# Nanobody mutations against the phage PhiH1 repressor

Target, the phage PhiH1 repressor protein from Haloarcula: MAVEPPDELKLTETDFLILSVLRDGRNIPANIALDIDRARNYINQRMPYLLDYGLVEKIGPYEDSGLYELTERGRLAYEHRAEYHHDGVDFDELLDELVDED

Starting nanobody: DVQLVESGGGVVQPGGSLRLSCVASGYSISNLAVGWYRQAPGKEREKVAHIKTDGRTDYADSAKGRFTISRDESKNTVYLQMNSLRPEDTAAYYCRALSVRTGLVYWGQGTLVTVSS

A model of the two together, with the target as the first chain:
Amino acid sequence: MAVEPPDELKLTETDFLILSVLRDGRNIPANIALDIDRARNYINQRMPYLLDYGLVEKIGPYEDSGLYELTERGRLAYEHRAEYHHDGVDFDELLDELVDED
Amino acid sequence: DVQLVESGGGVVQPGGSLRLSCVASGYSISNLAVGWYRQAPGKEREKVAHIKTDGRTDYADSAKGRFTISRDESKNTVYLQMNSLRPEDTAAYYCRALSVRTGLVYWGQGTLVTVSS
Repeated sequence: MAVEPPDELKLTETDFLILSVLRDGRNIPANIALDIDRARNYINQRMPYLLDYGLVEKIGPYEDSGLYELTERGRLAYEHRAEYHHDGVDFDELLDELVDED
Repeated sequence: DVQLVESGGGVVQPGGSLRLSCVASGYSISNLAVGWYRQAPGKEREKVAHIKTDGRTDYADSAKGRFTISRDESKNTVYLQMNSLRPEDTAAYYCRALSVRTGLVYWGQGTLVTVSS
């Protein structure tokens, strides 16, 4: 059962591992789960959060195609992942500013 | 180390104007997203205006049409021009900057604006 994501951007270690796999190209949860050594069910639970945050998007003509890729915002989230953990950082606003610079 | 110093506050009658300045040091404002916030006694701090590194601006509804945010990179300064001031604009005004390189947020010490008849 998917839990509605919080209003503010909250990412887990698994989220960043998912993003790291998707840097190499579009992929499906089953492959991602194997690459990062996590249960496929847990990857599927995180994808709605990453979609809602705008970090990934689904690819293909069907809603349940299973194929995902990074957005520009998602690529930037991974690139700046070290800053996510620093005190005094506004990560959501940082991503908003960086996407707009393109 | 980034420091922000606000100035330009004061006492003004309703309908008057003030220009606030936020001078940044230790970092170029070309890499800062800067906003003006205000806090009246007993109220929460609220955003008034914001300017992105690309120059795009955004305003709170209470400020639209009366306030203008701008910047001068040669002086490393962000301005808030406040026109048609009202008693409800009375507050401490703070400059807030976000580094687009690190995501770190910096606050100034504030400048007081009093609008009274």

The site is an acidic helix near the target's C-terminus and the loop before it. In the nanobody's CDR3, Arg96 forms salt bridges with target Asp90 and Glu93, while Gly103 and Val105 make backbone hydrogen bonds with the target loop. Binder Ala33 in CDR1, and His50 and Lys52 in CDR2, face the helix.

Numbering is sequential along each chain and follows no antibody scheme. All structures and outcomes here are predictions, with no binding measurements behind them. Each mutant is compared with its parent, the best design so far.

## K52E and V100K

This mutant ranks far worse and is dropped. Binder Lys52 and Val100 both rest against target Glu97 in the parent, but the mutant cannot be placed reliably. Glutamate may be repelled by the acidic helix, though either mutation could be responsible.

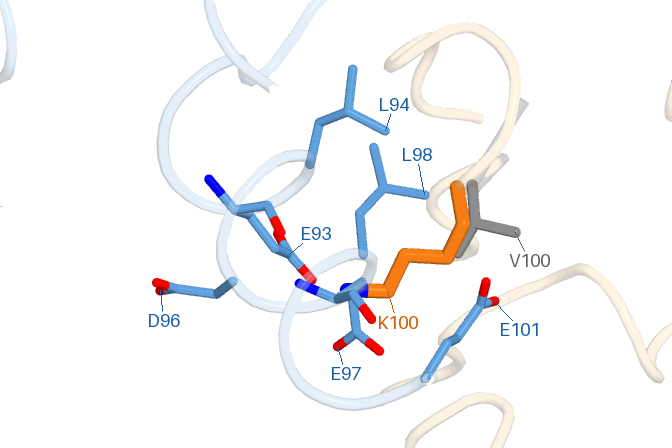
V100K overlaid on the parent's pose near target Glu93, Leu94 and Glu97, with the old side chain gray, the new one orange and target residues blue. Each close-up shows one of several predicted models, with close polar atoms joined by dashes; only those that persist from model to model count as bonds in the text.

## R101P

Predicted binding is stronger with R101P, which joins the parent. In CDR3, Arg101 grazes target His80 and Glu83; proline also brushes target Leu94. Elsewhere, binder Thr53 gains a hydrogen bond to target Glu97. With so little direct contact, proline may help by restricting the loop's shape.

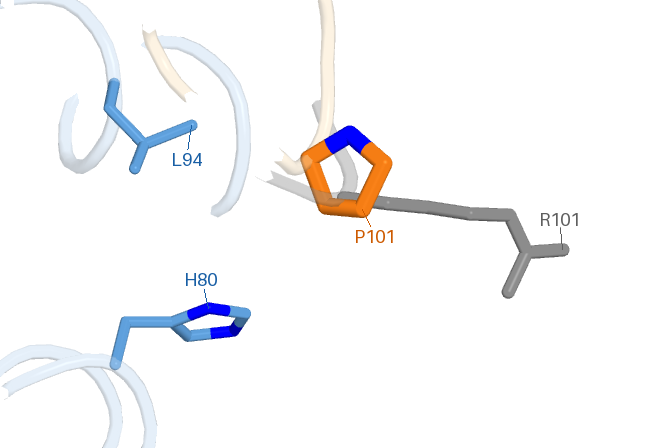
R101P beside target His80 and Leu94.

## D58E and P101I

The pair is inferior by the score, so the parent stays. Binder position 58 in CDR2 makes no lasting contact with either side chain, and Ile101 only brushes target Glu83. Binder Thr53 loses its hydrogen bonds to target Glu97, and binder His50 switches from target Glu93 to Glu97, suggesting a wider disturbance.

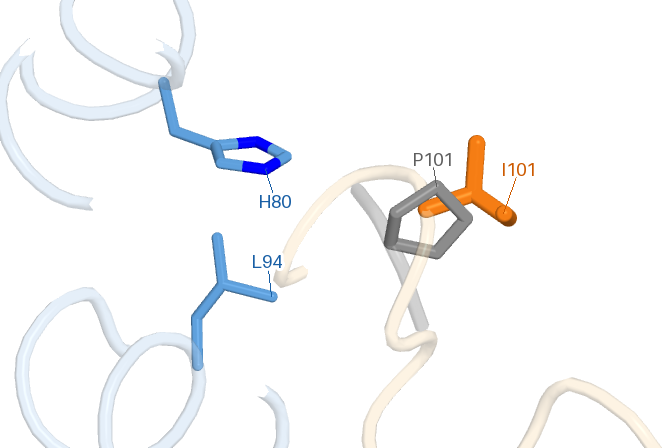
P101I beside target His80 and Leu94.

## R56K and L104Y

Computed binding is essentially unchanged, and neither mutation is kept. In CDR2, Lys56 loses arginine's salt bridge to target Glu101. In CDR3, Tyr104 preserves leucine's contacts with target Gly88 and Val89 and adds packing and a hydrogen bond to target His86. Gain and loss may cancel.

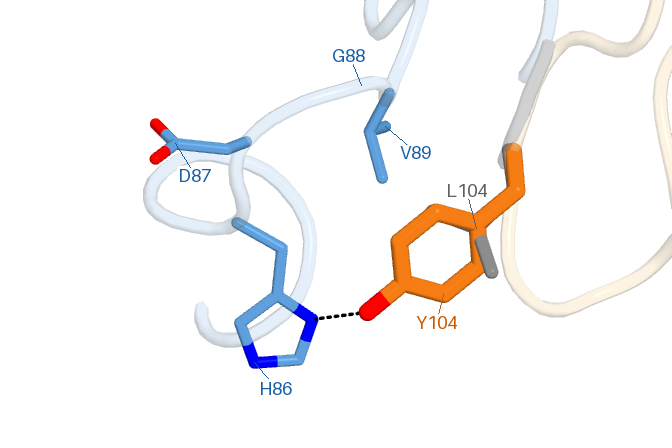
L104Y along the target loop from His86 to Val89.

## A33P and P101Y

Computed binding goes down sharply, and the pair is discarded. The parent's Ala33 sits against target Glu97 and its Pro101 skims the target, but the mutant has no dependable pose. Proline might distort CDR1, or tyrosine might loosen or crowd CDR3.

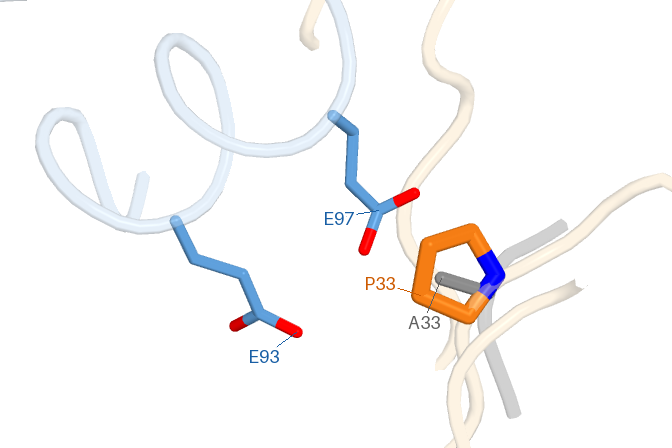
A33P near target Glu93 and Glu97.

## D54S and T102S

This mutant ranks better and becomes the parent. In CDR2, Asp54 has no lasting contact, whereas Ser54 lightly meets target Asp100. Binder Lys52 trades a hydrogen bond to the target Asp96 backbone for a salt bridge to Asp100, while binder Arg56 loses its bridge to target Glu101.

In CDR3, Ser102 keeps threonine's faint contacts. Removing a negative charge beside an acidic helix is a plausible explanation, although the mutations are not tested separately.

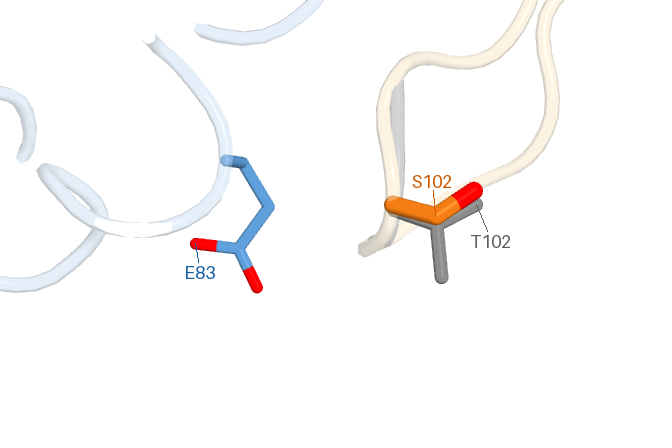
T102S beside target Glu83.

## K52R and L98T

Predicted binding is weaker, and the parent is retained. Binder Arg52 keeps lysine's contacts and adds a hydrogen bond to the target Asp96 backbone. In CDR3, Thr98 hydrogen-bonds to target Glu93 but gives up leucine's packing against target Asp90 and Leu94. The lost nonpolar coverage may outweigh the new bonds.

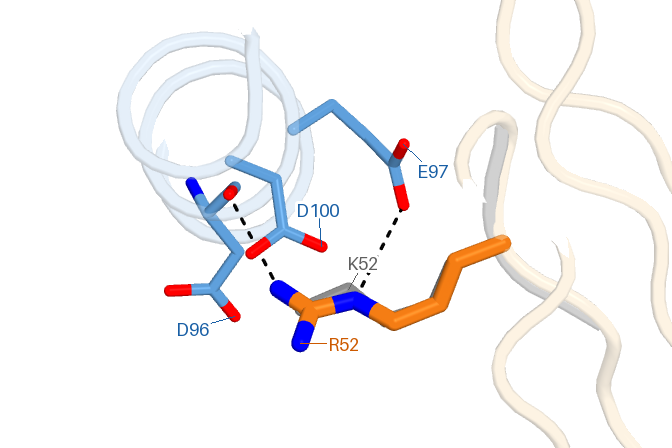
K52R in an overlay near target Asp96, Glu97 and Asp100.

## V105T

V105T is computed to be unfavorable and is not kept. This CDR3 residue retains its backbone bond to target Gly88 and gains another hydrogen bond there, but no longer lies against target Asp90. Threonine swaps a methyl for a hydroxyl, whose new bond may not repay the cost of shedding water.

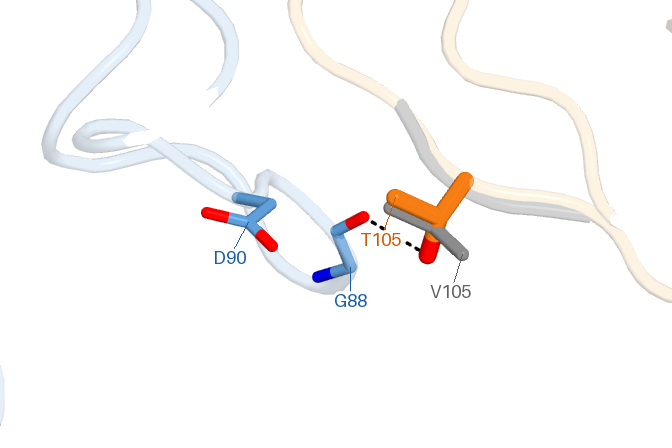
V105T near target Gly88 and Asp90.

## L104Y and V105T

Together these rank far worse, leaving the parent in place. Binder Tyr104 adds packing against target His86, without the earlier hydrogen bond. Binder Thr105 keeps only the backbone bond to target Gly88. The drop exceeds that of V105T alone, so tyrosine appears costly in this setting; the contacts do not fully explain why.

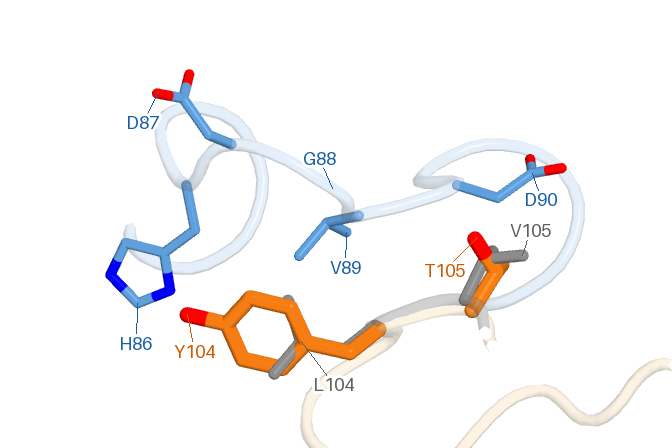
L104Y and V105T along target His86 to Asp90.

## T53I and L98R

This pair is far inferior by the score and is set aside. The parent's Thr53 hydrogen-bonds to target Glu97, and its Leu98 covers target Asp90, Glu93 and Leu94. No reliable pose emerges for the mutant. Despite the surrounding acids, arginine may fit this partly nonpolar spot poorly, though isoleucine could also contribute.

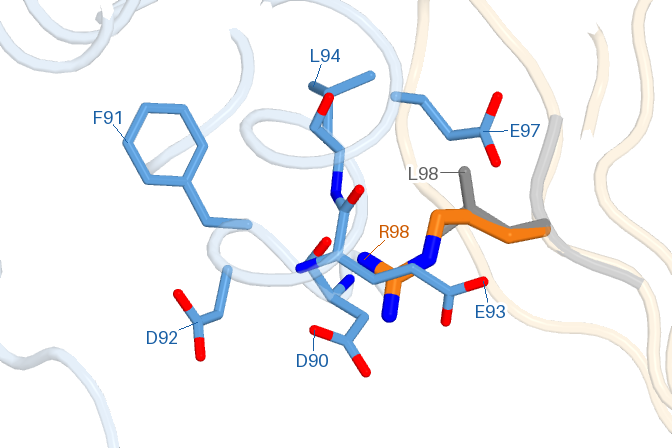
L98R overlaid on the parent's pose near target Asp90, Glu93 and Leu94.

## P101R

Restoring arginine makes predicted binding much weaker, so proline stays. Binder position 101 loses its light contacts with target His80 and Leu94, keeping only Glu83. This reversal again isolates proline's benefit and fits a role in shaping CDR3.

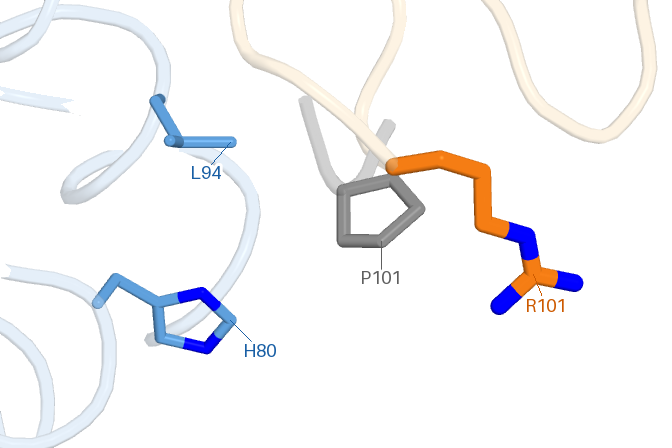
P101R beside target His80 and Leu94.

## K52H and T53V

This CDR2 pair is superior by the score and is carried forward. Binder His52 exchanges lysine's salt bridge to target Asp100 for a hydrogen bond to Glu97. Binder Val53 loses threonine's side-chain bond to target Glu97, keeps the backbone bond, and settles against target Glu101.

Binder His50 also switches from target Glu93 to Glu97. The histidines may suit that carboxylate well together, but neither mutation can be credited alone.

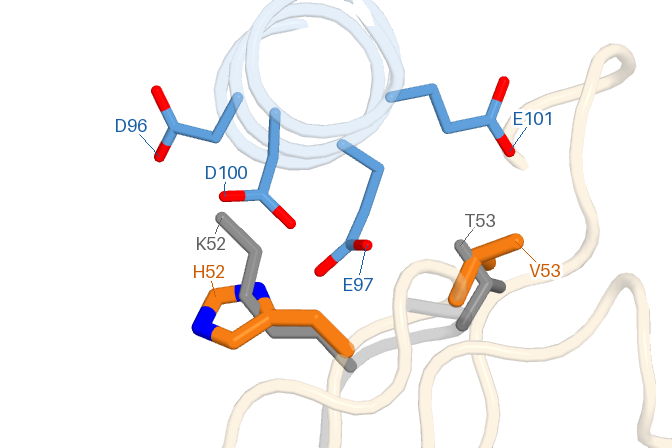
K52H and T53V near target Glu97, Asp100 and Glu101.

## R96T and L104A

Computed binding falls steeply, and both mutations are dropped. Binder Arg96's salt bridges to target Asp90 and Glu93 disappear, as does Leu104's packing against the target loop. The nanobody adopts another pose, with its Thr96 grazing target Val3 and its Ala104 making no lasting contact. The original side chains probably help anchor CDR3.

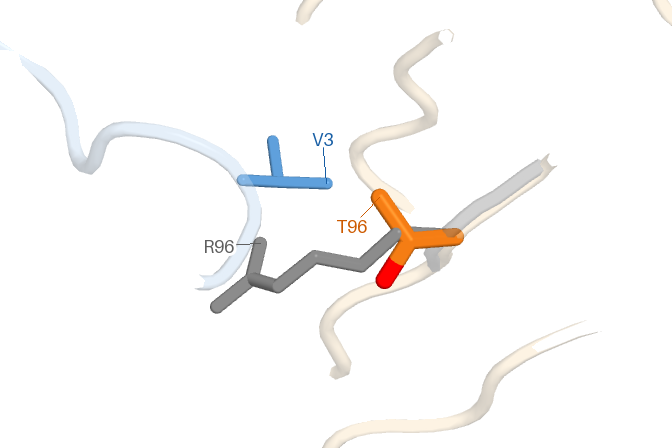
R96T in an overlay near target Val3.

## A33G and R56W

The mutant ranks worse and does not replace the parent. Without alanine's methyl, binder Gly33 scarcely reaches target Glu97. Binder Trp56 cannot maintain the salt bridge that the parent's Arg56 now makes with target Asp100. Binder His52 also loses its bond to target Glu97. Any of these losses could matter.

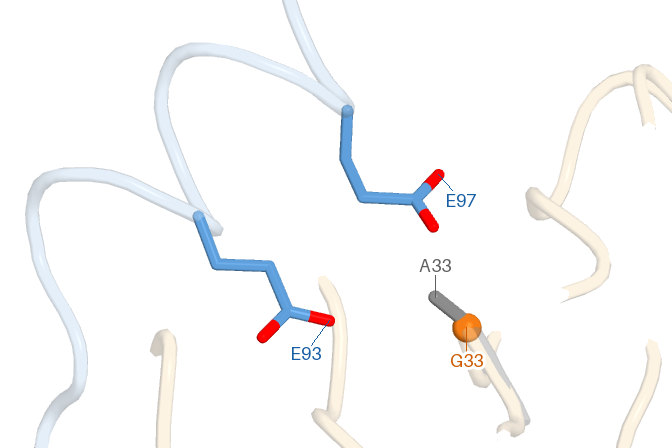
A33G near target Glu93 and Glu97.

## L98D and L104W

These mutations are computed to be strongly unfavorable and are discarded. The leucines' contacts with the target helix and loop give way to a different pose, with binder Asp98 against target Val3 and Glu4, and binder Trp104 brushing that valine. Charge repulsion, excess bulk or both may disfavor the original site.

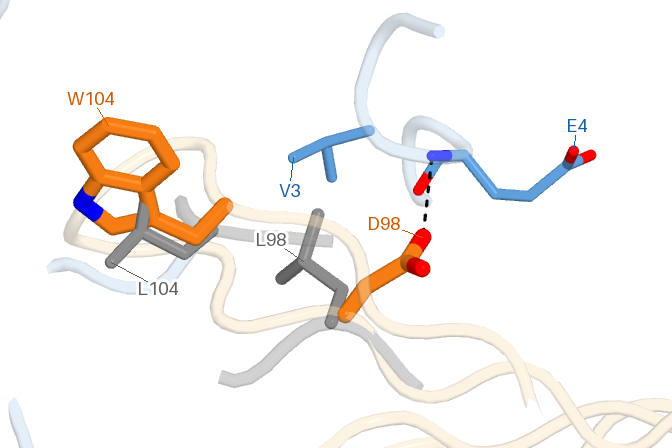
L98D and L104W in an overlay near target Val3 and Glu4.

## S54L and V105I

Predicted binding is weaker, so the parent stands. The parent's Ser54 now hydrogen-bonds to target Asp100. Leucine loses that bond and leans on target Glu101, which binder Val53 no longer covers. Binder Ile105 keeps the backbone bond to target Gly88 and adds contact with Asp90. The contacts point to CDR2 as the likelier source of the loss.

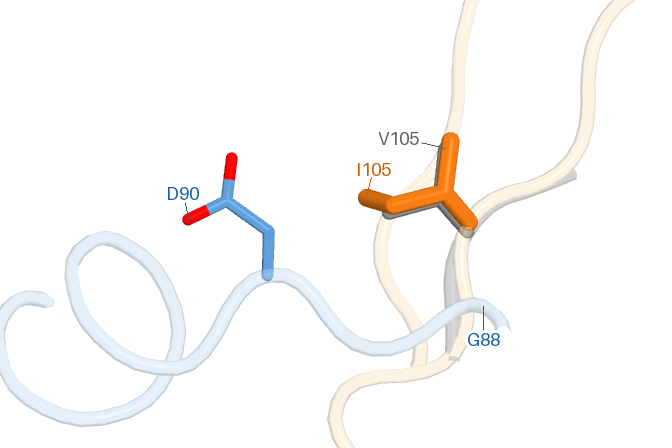
V105I near target Gly88 and Asp90.

## G103V

G103V ranks far worse, and glycine stays. Binder Gly103 pairs its backbone with that of target Asp90, whereas the valine mutant yields no trustworthy pose. A branched side chain probably lacks room here or disfavors the backbone shape required.

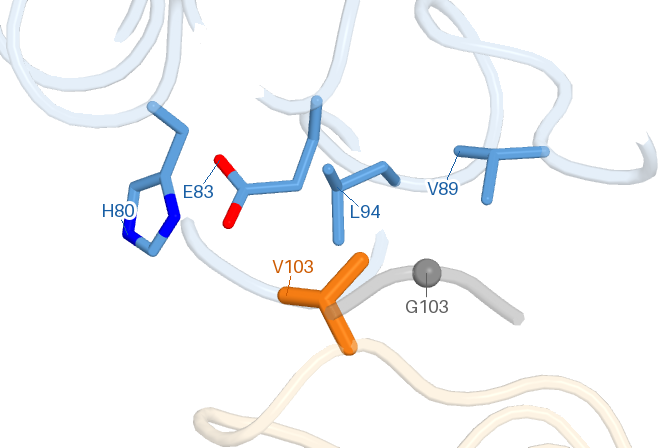
G103V among target His80, Glu83, Val89 and Leu94.

## The resulting design

The best design carries K52H, T53V, D54S, R101P and T102S, and ranks far better than the start, with a confidently predicted interface.

Final sequence: DVQLVESGGGVVQPGGSLRLSCVASGYSISNLAVGWYRQAPGKEREKVAHIHVSGRTDYADSAKGRFTISRDESKNTVYLQMNSLRPEDTAAYYCRALSVPSGLVYWGQGTLVTVSS

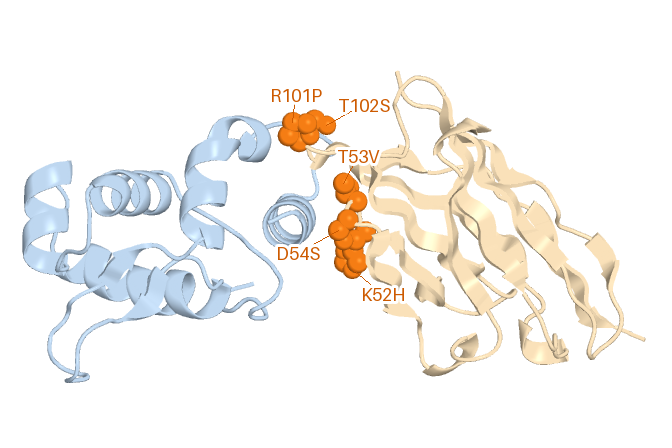
The whole final complex, with the target pale blue, the binder pale orange and side chains that differ from the start as orange spheres.

## What this target wants

The predictions favor a CDR3 that combines charge pairing, nonpolar packing and backbone bonds. Binder Arg96 bridges target Asp90 and Glu93, binder Leu98 and Val100 cover target Leu94, and binder Leu104 rests on target Gly88 and Val89. Binder Gly103 and Val105 pair with the target loop's backbone, while Pro101 probably shapes CDR3.

Along the acidic helix, they favor well-placed hydrogen-bond donors: binder His50 and His52 for target Glu97, and binder Ser54 and Arg56 for target Asp100. Binder Ala33 and Val53 supply compact packing. Most of these preferences rest on modelled contacts and paired mutations.

Single mutants argue against arginine at binder position 101, valine at 103 and threonine at 105. Paired mutants also caution against acidic residues facing the helix and polar replacements for binder Leu98. Extra positive charge or an added hydrogen bond does not by itself ensure stronger predicted binding.